Scientist: Which surface does the binder cover? The target is an XRE family transcriptional regulator from Priestia, possibly just one domain of it, and the binder is an antibody Fv.

Target: MLWQEKAKTKLGKFLHKYDIPQSELHKWTNKYVSQTMISRMCVEKEYTPTTDKVNAILKALRKYVDNDVTYEDFWM

Starting design: VH: EVQLQQSGAELVRPGALVKLSCKASGFTITKHRIHWVKQRPEQGLEWIGWIFPSNGHTIYDPRFRGKASITADTSSNTAYLQLSSLTSEDAAVYYCATNEKGSVLSLAYWGQGTTLTVSA VL: DIQMTQSPSSLFASLGGKVTITCKASQDINDLVAWFQHKPGKGPRLLIHYNSELAPGIPSRFSGSGSGRDYSFSISNLEPEDIATYYCLQFHDPPTFGGGTKLEIK

Modelled complex:
């Protein structure tokens, strides 16, 4: 399966760029953001996650990958 | 076969600066984090910091801020640890380590270590 | 910063036996712990990642368990090659090692 089919959003492309499986990101949020929800964030351009889920993703990515990422990098 | 090849042993004077290298083969460092770890026999293993070479982002243990500087050169596939203002406390074996593909937080592969001796 | 208190600092055990080493974190680390084997003259070897996941090529006689702040690492069916120093590492924020456990085998 082509990675582009699993990575249609900015978040999906970011995870591909850094070689981060969705299952890892799920664990990084202390399982607060489910793997199903992360999959939707990576594939569905129209999916609007709740603020709490967005903040958990940003906190994890800032902590382990790039402390300069912002909401606007993924959801604008 | 993932391999981290570290530079050779160093003998330096107090107050000097040294730059240790860690050359990767079998993978490119751009999608990996490169860690540095200090080992003294009575102090065990001490994590120094990591770099994510693709974006240059670094994190250091507070005890090593101002002492250690971690850099990477993606064109040579090499990470570096610079130690400044050397004292006898800096004499140690220094390891580099990196993650397994798809497991960014792991310290799965380690170099052979570089012995740093500090003497007047 | 998160402190890892590893115990005991040293162990003696018999071949074929079992040992257990513990690490207590100063705060909840949500299973973000790894266990390493370190022998003189070599780089450390990852044994366990994410508390209980065996690293590739590591035999199942090595195991990890625990939750929250309290984590355990066990070696069963001890072999002479298991003579080493063992370390826990929390990688929640920022990584810190436990003090190490030196294992001797008769």
């Amino acid at each position: 399966m082509l990675w582009q089919e699993k990575a249609k959003t900015k978040l999906g492309k970011f995870l591909h760029k850094y070689d981060i499986p969705q299952s890892e990101l799920h664990k990084w949020t202390n399982k607060y953001v489910s793997q199903t929800m992360i999959s939707r964030m990576c594939v569905e351009k129209e999916y609007t996650p709740t603020t709490d889920k967005v903040n958990a993703i940003l906190k994890a990515l800032r902590k382990y990958v790039d402390n300069d990422v912002t909401y606007e990098d993924f959801w604008m | 076969e993932v391999q981290l090849q570290q530079s050779g042993a160093e003998l330096v004077r107090p107050g000097a600066l040294v730059k240790l290298s860690c050359k990767a083969s079998g993978f490119t460092i751009t999608k990996h984090r490169i860690h540095w770890v200090k080992q003294r026999p009575e102090q065990g293993l001490e994590w120094i910091g990591w770099i994510f070479p693709s974006n240059g982002h670094t994190i250091y243990d507070p005890r090593f801020r101002g002492k250690a500087s971690i850099t990477a050169d993606t064109s040579s596939n090499t990470a570096y640890l610079q130690l400044s203002s050397l004292t006898s406390e800096d004499a140690a074996v220094y390891y580099c380590a990196t993650n397994e593909k798809g497991s960014v937080l792991s310290l799965a592969y380690w170099g052979q270590g570089t012995t740093l001796t500090v003497s007047a | 910063d998160i402190q890892m208190t590893q115990s005991p600092s040293s162990l003696f055990a018999s071949l074929g036996g079992k040992v257990t080493i513990t690490c207590k974190a100063s705060q909840d680390i949500n299973d973000l712990v790894a266990w390493f084997q370190h022998k003189p003259g070599k780089g450390p070897r990852l044994l366990i990642h994410y508390n209980s996941e065996l690293a590739p090529g590591i035999p199942s006689r090595f195991s990890g368990s625990g939750s929250g702040r309290d984590y355990s690492f066990s070696i069963s069916n001890l072999e002479p090659e298991d003579i080493a120093t063992y370390y826990c590492l929390q990688f929640h924020d920022p990584p810190t090692f436990g003090g190490g456990t030196k294992l001797e085998i008769k």

Colleague: It covers helices and loops, around Y18 to N30 and K63 to N67. Binder residues are marked HC or LC, for heavy or light chain, and numbered sequentially along each chain; unmarked residues are the target's. Every structure and outcome here is computed, and none is measured.

Scientist: HC F52 rests against Y18 and V65, HC S103 grazes E24, and LC Y50 hydrogen-bonds to E24 and W28 while lying against K27. How do HC F52D, HC S103L and LC Y50I together affect recognition?

Colleague: Predicted recognition suffers badly, and no reliable pose emerges. Losing two aromatic contacts at once is a plausible cause.

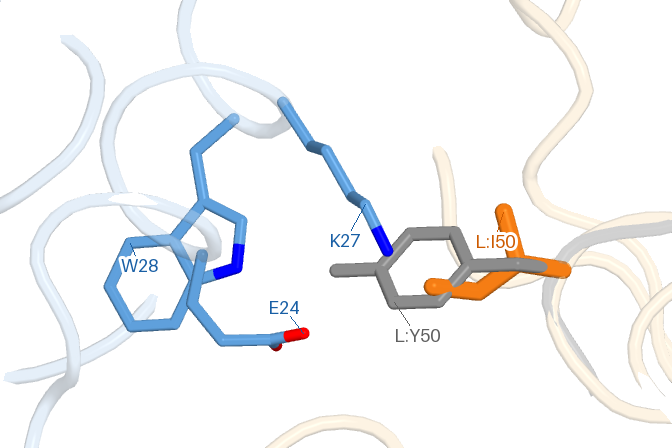
LC Y50I overlaid on the earlier pose near E24, K27 and W28, with the old side chain gray, the new one orange and target residues blue. Only one of the repeated predictions is pictured each time, with dashes for its possible hydrogen bonds; a bond that most other predictions lack is treated as absent in the text.

Scientist: LC D93 lies against K63. Is LC D93Q with LC Y50Q better, worse or the same?

Colleague: Much worse in the prediction, with no dependable pose. Glutamine can hydrogen-bond, but may be a poor replacement for tyrosine's flat ring.

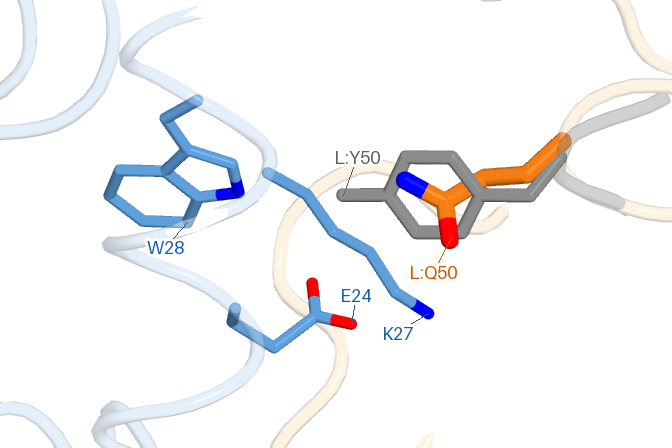
LC Y50Q overlaid on the earlier pose near E24, K27 and W28.

Scientist: HC R33 hydrogen-bonds to the Y64 backbone, and HC N55 to Y18 and the V65 backbone. Which way does binding go with HC R33N, HC N55H and HC S103G?

Colleague: Most likely far down, as the model cannot place this mutant confidently. Asparagine may be too short to reach Y64.

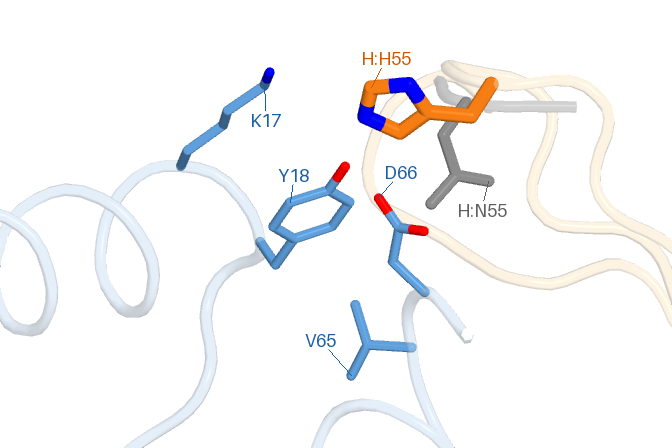
HC N55H overlaid on the earlier pose near Y18, V65 and D66.

Scientist: HC L105 touches W28 and Y64, and LC H92 hydrogen-bonds to K63 and Y64. What kind of binder do HC N55Y, HC L105V and LC H92Y make?

Colleague: A much worse one, by prediction, again without a trustworthy pose. Three contact positions change, so none can be singled out.

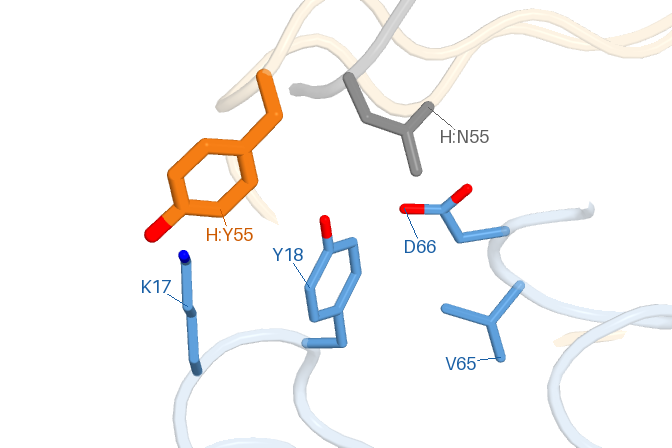
HC N55Y beside Y18, V65 and D66.

Scientist: I only have budget for improvements. HC V104 sits against W28; does HC V104P qualify?

Colleague: It qualifies: predicted binding rises sharply, making this the current lead. Proline touches P21 and E24 as well as W28, and its ring probably steadies the loop. Elsewhere, HC K31 gains a hydrogen bond to the K17 backbone and LC F91 one to Y64, while HC N55 loses its bond to Y18.

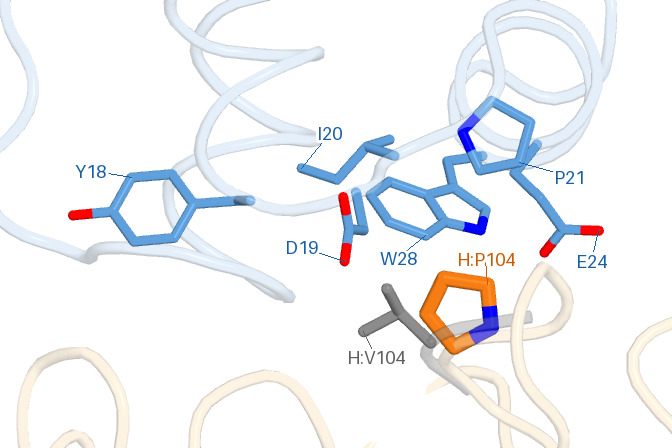
HC V104P beside P21, E24 and W28.

Scientist: From that lead, what do HC R33M, HC N55W and HC P104L do to recognition?

Colleague: Modelled recognition falls steeply, and the pose is uncertain. Giving up the proline and two partners for the target's backbone may all contribute.

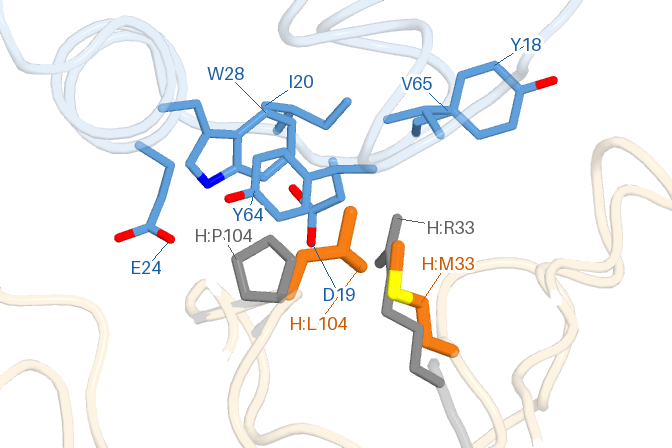
HC P104L and HC R33M near E24, W28 and Y64.

Scientist: HC N55 still holds the V65 backbone, and HC I59 brushes K63. How does HC N55F with HC I59Q compare?

Colleague: It is predicted to be worse. The phenylalanine touches F14, Y18, V65 and D66, while the glutamine finds no lasting partner. The added packing may not repay the lost hydrogen bond.

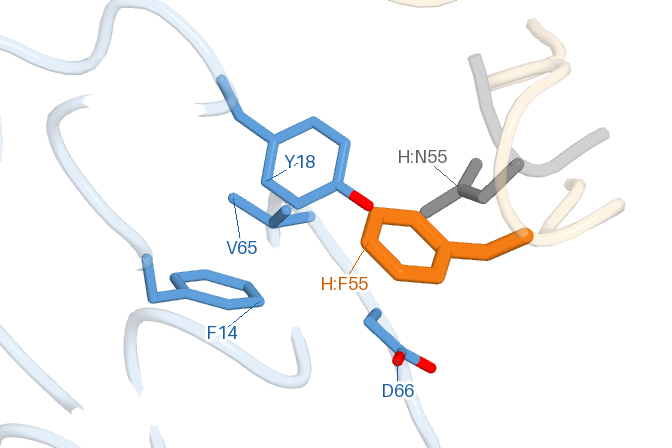
HC N55F beside F14, Y18, V65 and D66.

Scientist: HC H57 bonds to the V65 backbone and touches N67; LC L32 skims Y64. Does binding get better or worse with HC H57R, HC P104V and LC L32F?

Colleague: Most likely neither, so the current lead stays. Arginine reaches the R62 and K63 backbone, phenylalanine meets K27 and Y64, and valine touches only W28. The gains may offset losing proline.

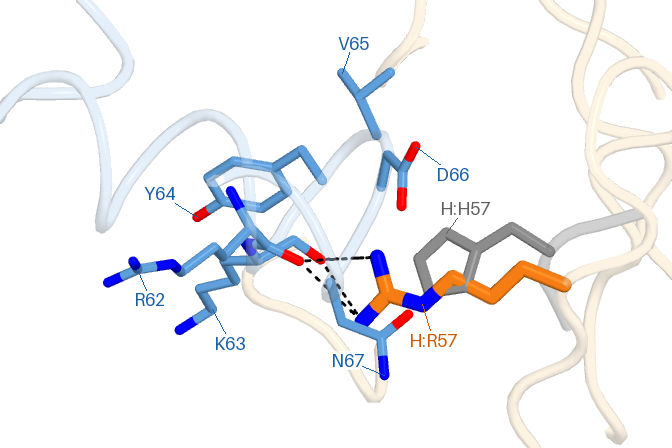
HC H57R beside R62, K63, V65 and N67.

Scientist: HC K31, HC N55 and HC H57 all bond to the target's backbone. Do HC K31H, HC N55I and HC H57Y make a better or worse binder?

Colleague: A far worse binder is predicted. The new residues touch Y18, D66, and V65 with N67, respectively, but all three hydrogen bonds vanish, probably leaving backbone groups unpaired.

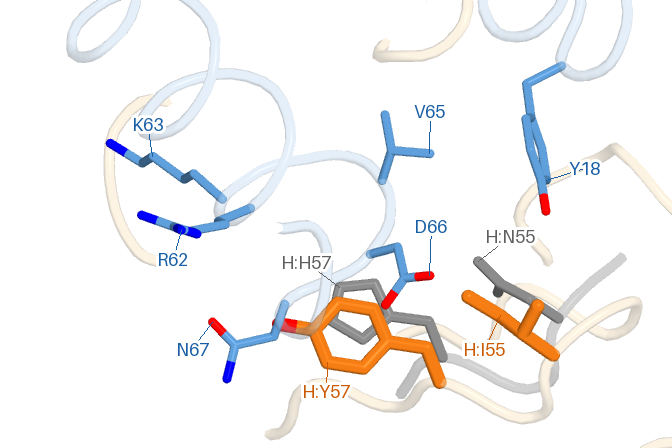
HC H57Y and HC N55I near V65, D66 and N67.

Scientist: HC G102 lightly touches P21 and E24, LC D93 now only grazes K63, and LC Y50 keeps its contacts. Would HC G102N, LC Y50G and LC D93N earn a place in my budget?

Colleague: No, expected binding drops heavily. LC N93 bonds to the K63 backbone, but the glycine holds nothing, the pose shifts, and HC R33 and HC W50 lose Y64. The tyrosine may help position the whole Fv.

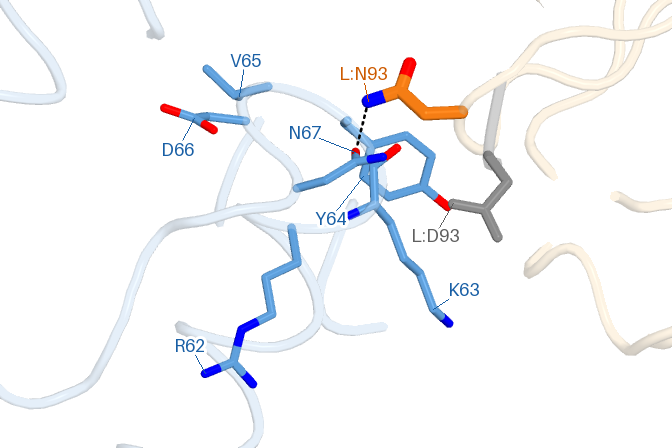
LC D93N near K63 and Y64, with the old binder overlaid on the new pose.

Scientist: HC R33 bonds to the Y64 backbone. How does HC R33W alone affect recognition?

Colleague: Predicted recognition suffers. Tryptophan makes a hydrogen bond to the same backbone, so the contacts don't explain the loss.

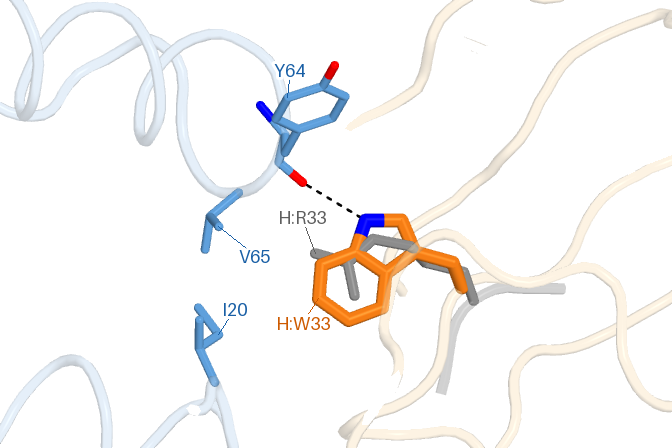
HC R33W beside I20, Y64 and V65.

Scientist: HC K31 bonds to K17, HC G102 is near E24, and LC F91 bonds to Y64 through its backbone. Where do HC K31E, HC G102D and LC F91S leave us?

Colleague: Much worse off in the model, with no settled pose. New negative charges near D19 and E24 could be repelled.

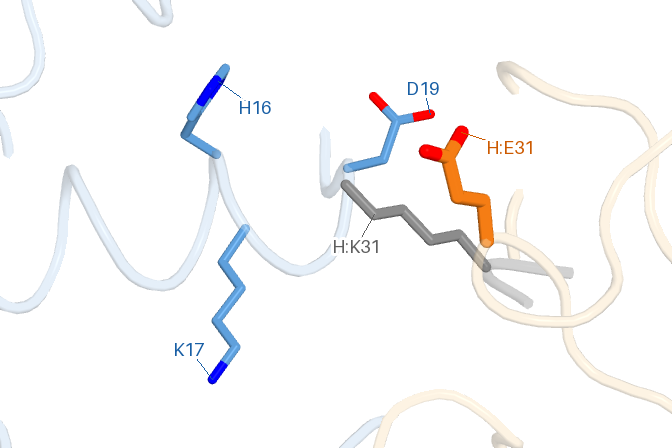
HC K31E beside H16, K17 and D19.

Scientist: HC H57 holds V65, and the LC H92 backbone bonds to K63 and Y64. Does binding get worse or better with HC H57R and LC H92D?

Colleague: Better, most likely, and this becomes the current lead. Arginine again bonds to the R62 and K63 backbone, while aspartate forms a salt bridge with K63 and a hydrogen bond to Y64. Both seem suited to this helix end, where backbone carbonyls lie beside a positive side chain, but their shares can't be separated.

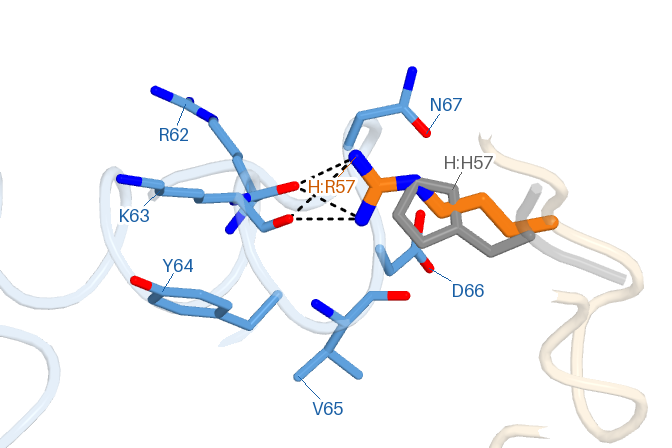
HC H57R beside R62, K63 and N67.

Scientist: HC R33 still holds Y64, HC P53 has no consistent contact, and LC L32 skims Y64. What sort of binder results from HC R33W, HC P53V and LC L32K?

Colleague: A better one, as predicted, so all three enter the current lead. Lysine hydrogen-bonds to N30, Y64 and the W28 backbone, despite the like charge of K63 nearby. Tryptophan keeps the Y64 bond, and valine has no steady contact. Since HC R33W alone hurt the earlier lead, the lysine is a plausible contributor, though it isn't isolated.

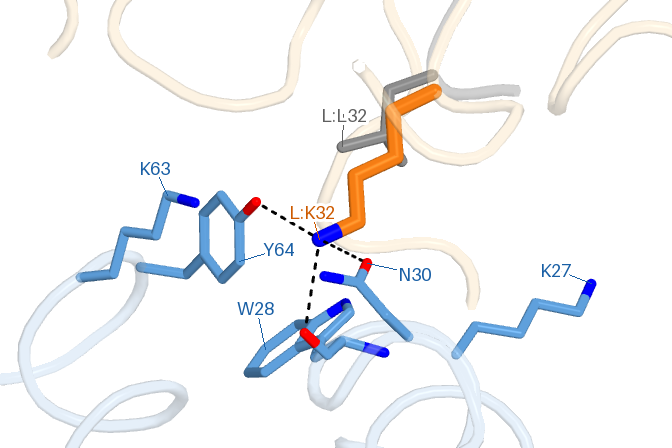
LC L32K beside W28, N30, K63 and Y64.

Scientist: HC S54 touches Y18, HC P104 now touches E24 and W28, and LC K32 has those three bonds. Do HC S54F, HC P104F and LC K32L qualify for my budget?

Colleague: They don't; computed binding goes far down. HC F54 touches K17 and Y18, and HC F104 reaches E24, W28 and Y64, but HC L105 loses W28. Leucine cannot make lysine's hydrogen bonds, and the extra bulk apparently fails to compensate.

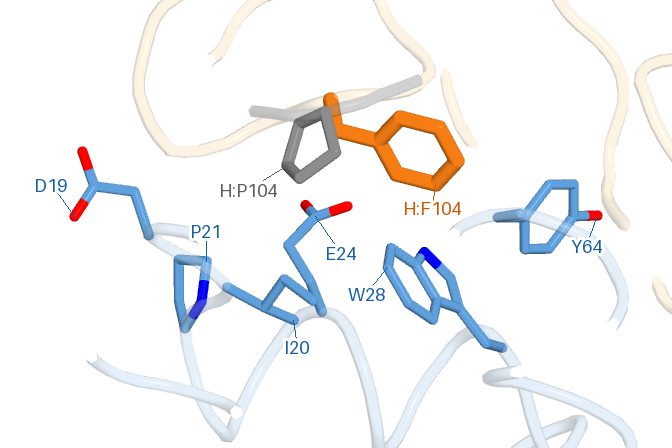
HC P104F beside E24, W28 and Y64.

Scientist: LC D93 barely reaches K63. What happens to recognition with LC D93S and HC P104G?

Colleague: It is predicted to suffer greatly. Glycine bonds to E24 through its backbone but no longer packs on W28, serine makes no lasting contact, and LC Y50 loses E24. The loop may be too flexible.

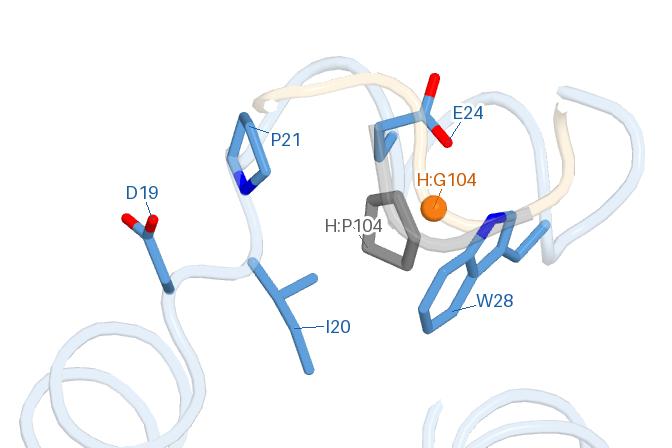
HC P104G beside P21, E24 and W28.

Scientist: At the proline and lysine sites, is HC P104H with LC K32T better, worse or the same?

Colleague: Far worse, by prediction. Histidine contacts D19, I20 and E24 but leaves W28, threonine seems too short to reach lysine's partners, and LC Y50 again loses its bond to E24.

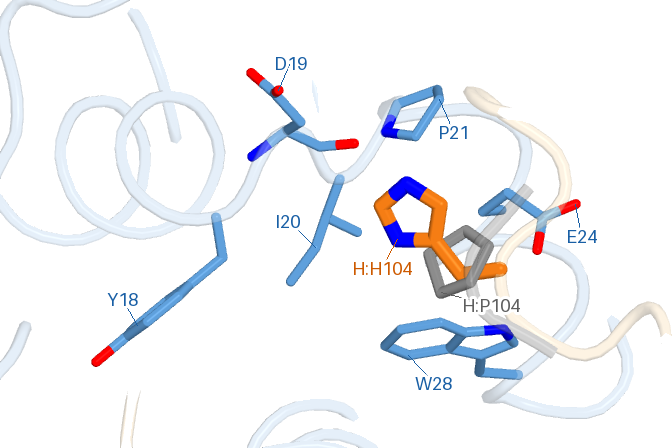
HC P104H beside D19, I20, E24 and W28.

Scientist: Which design is best overall?

Colleague: The one carrying HC R33W, P53V, H57R and V104P with LC L32K and H92D. It is predicted to bind far better than the start, with a confidently modelled interface.

Final design: VH: EVQLQQSGAELVRPGALVKLSCKASGFTITKHWIHWVKQRPEQGLEWIGWIFVSNGRTIYDPRFRGKASITADTSSNTAYLQLSSLTSEDAAVYYCATNEKGSPLSLAYWGQGTTLTVSA VL: DIQMTQSPSSLFASLGGKVTITCKASQDINDKVAWFQHKPGKGPRLLIHYNSELAPGIPSRFSGSGSGRDYSFSISNLEPEDIATYYCLQFDDPPTFGGGTKLEIK

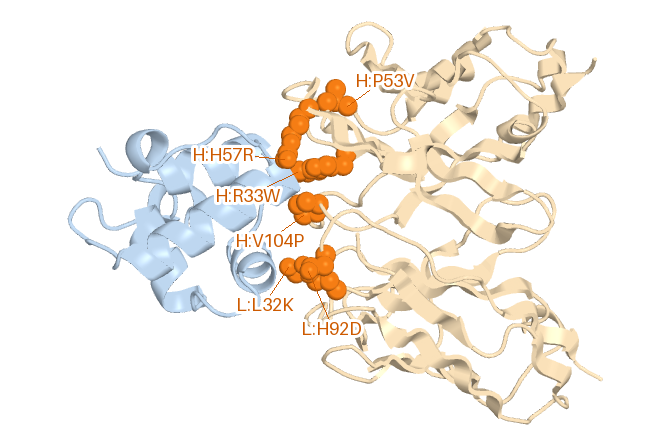
The final complex, with the target pale blue, the binder pale orange and the side chains changed from the start as orange spheres.

Scientist: So what does this target want from a binder?

Colleague: The predictions favor compact packing against E24 and W28, with proline at HC 104 the only gain traced to a single substitution. They favor hydrogen-bond donors for the backbone from R62 to V65: arginine at HC 57, asparagine at HC 55, and arginine or, in the final combination, tryptophan at HC 33. Around N30, K63 and Y64, they favor lysine at LC 32 and aspartate at LC 92.

The best design also keeps LC Y50 against E24 and K27, HC F52 against Y18 and V65, HC L105 against W28 and Y64, and HC K31 paired with D19. The predictions argue against removing those aromatic rings, adding acids near D19 and E24, or trading hydrogen bonds for bulk, though these cautions rest on mutants with several substitutions at once.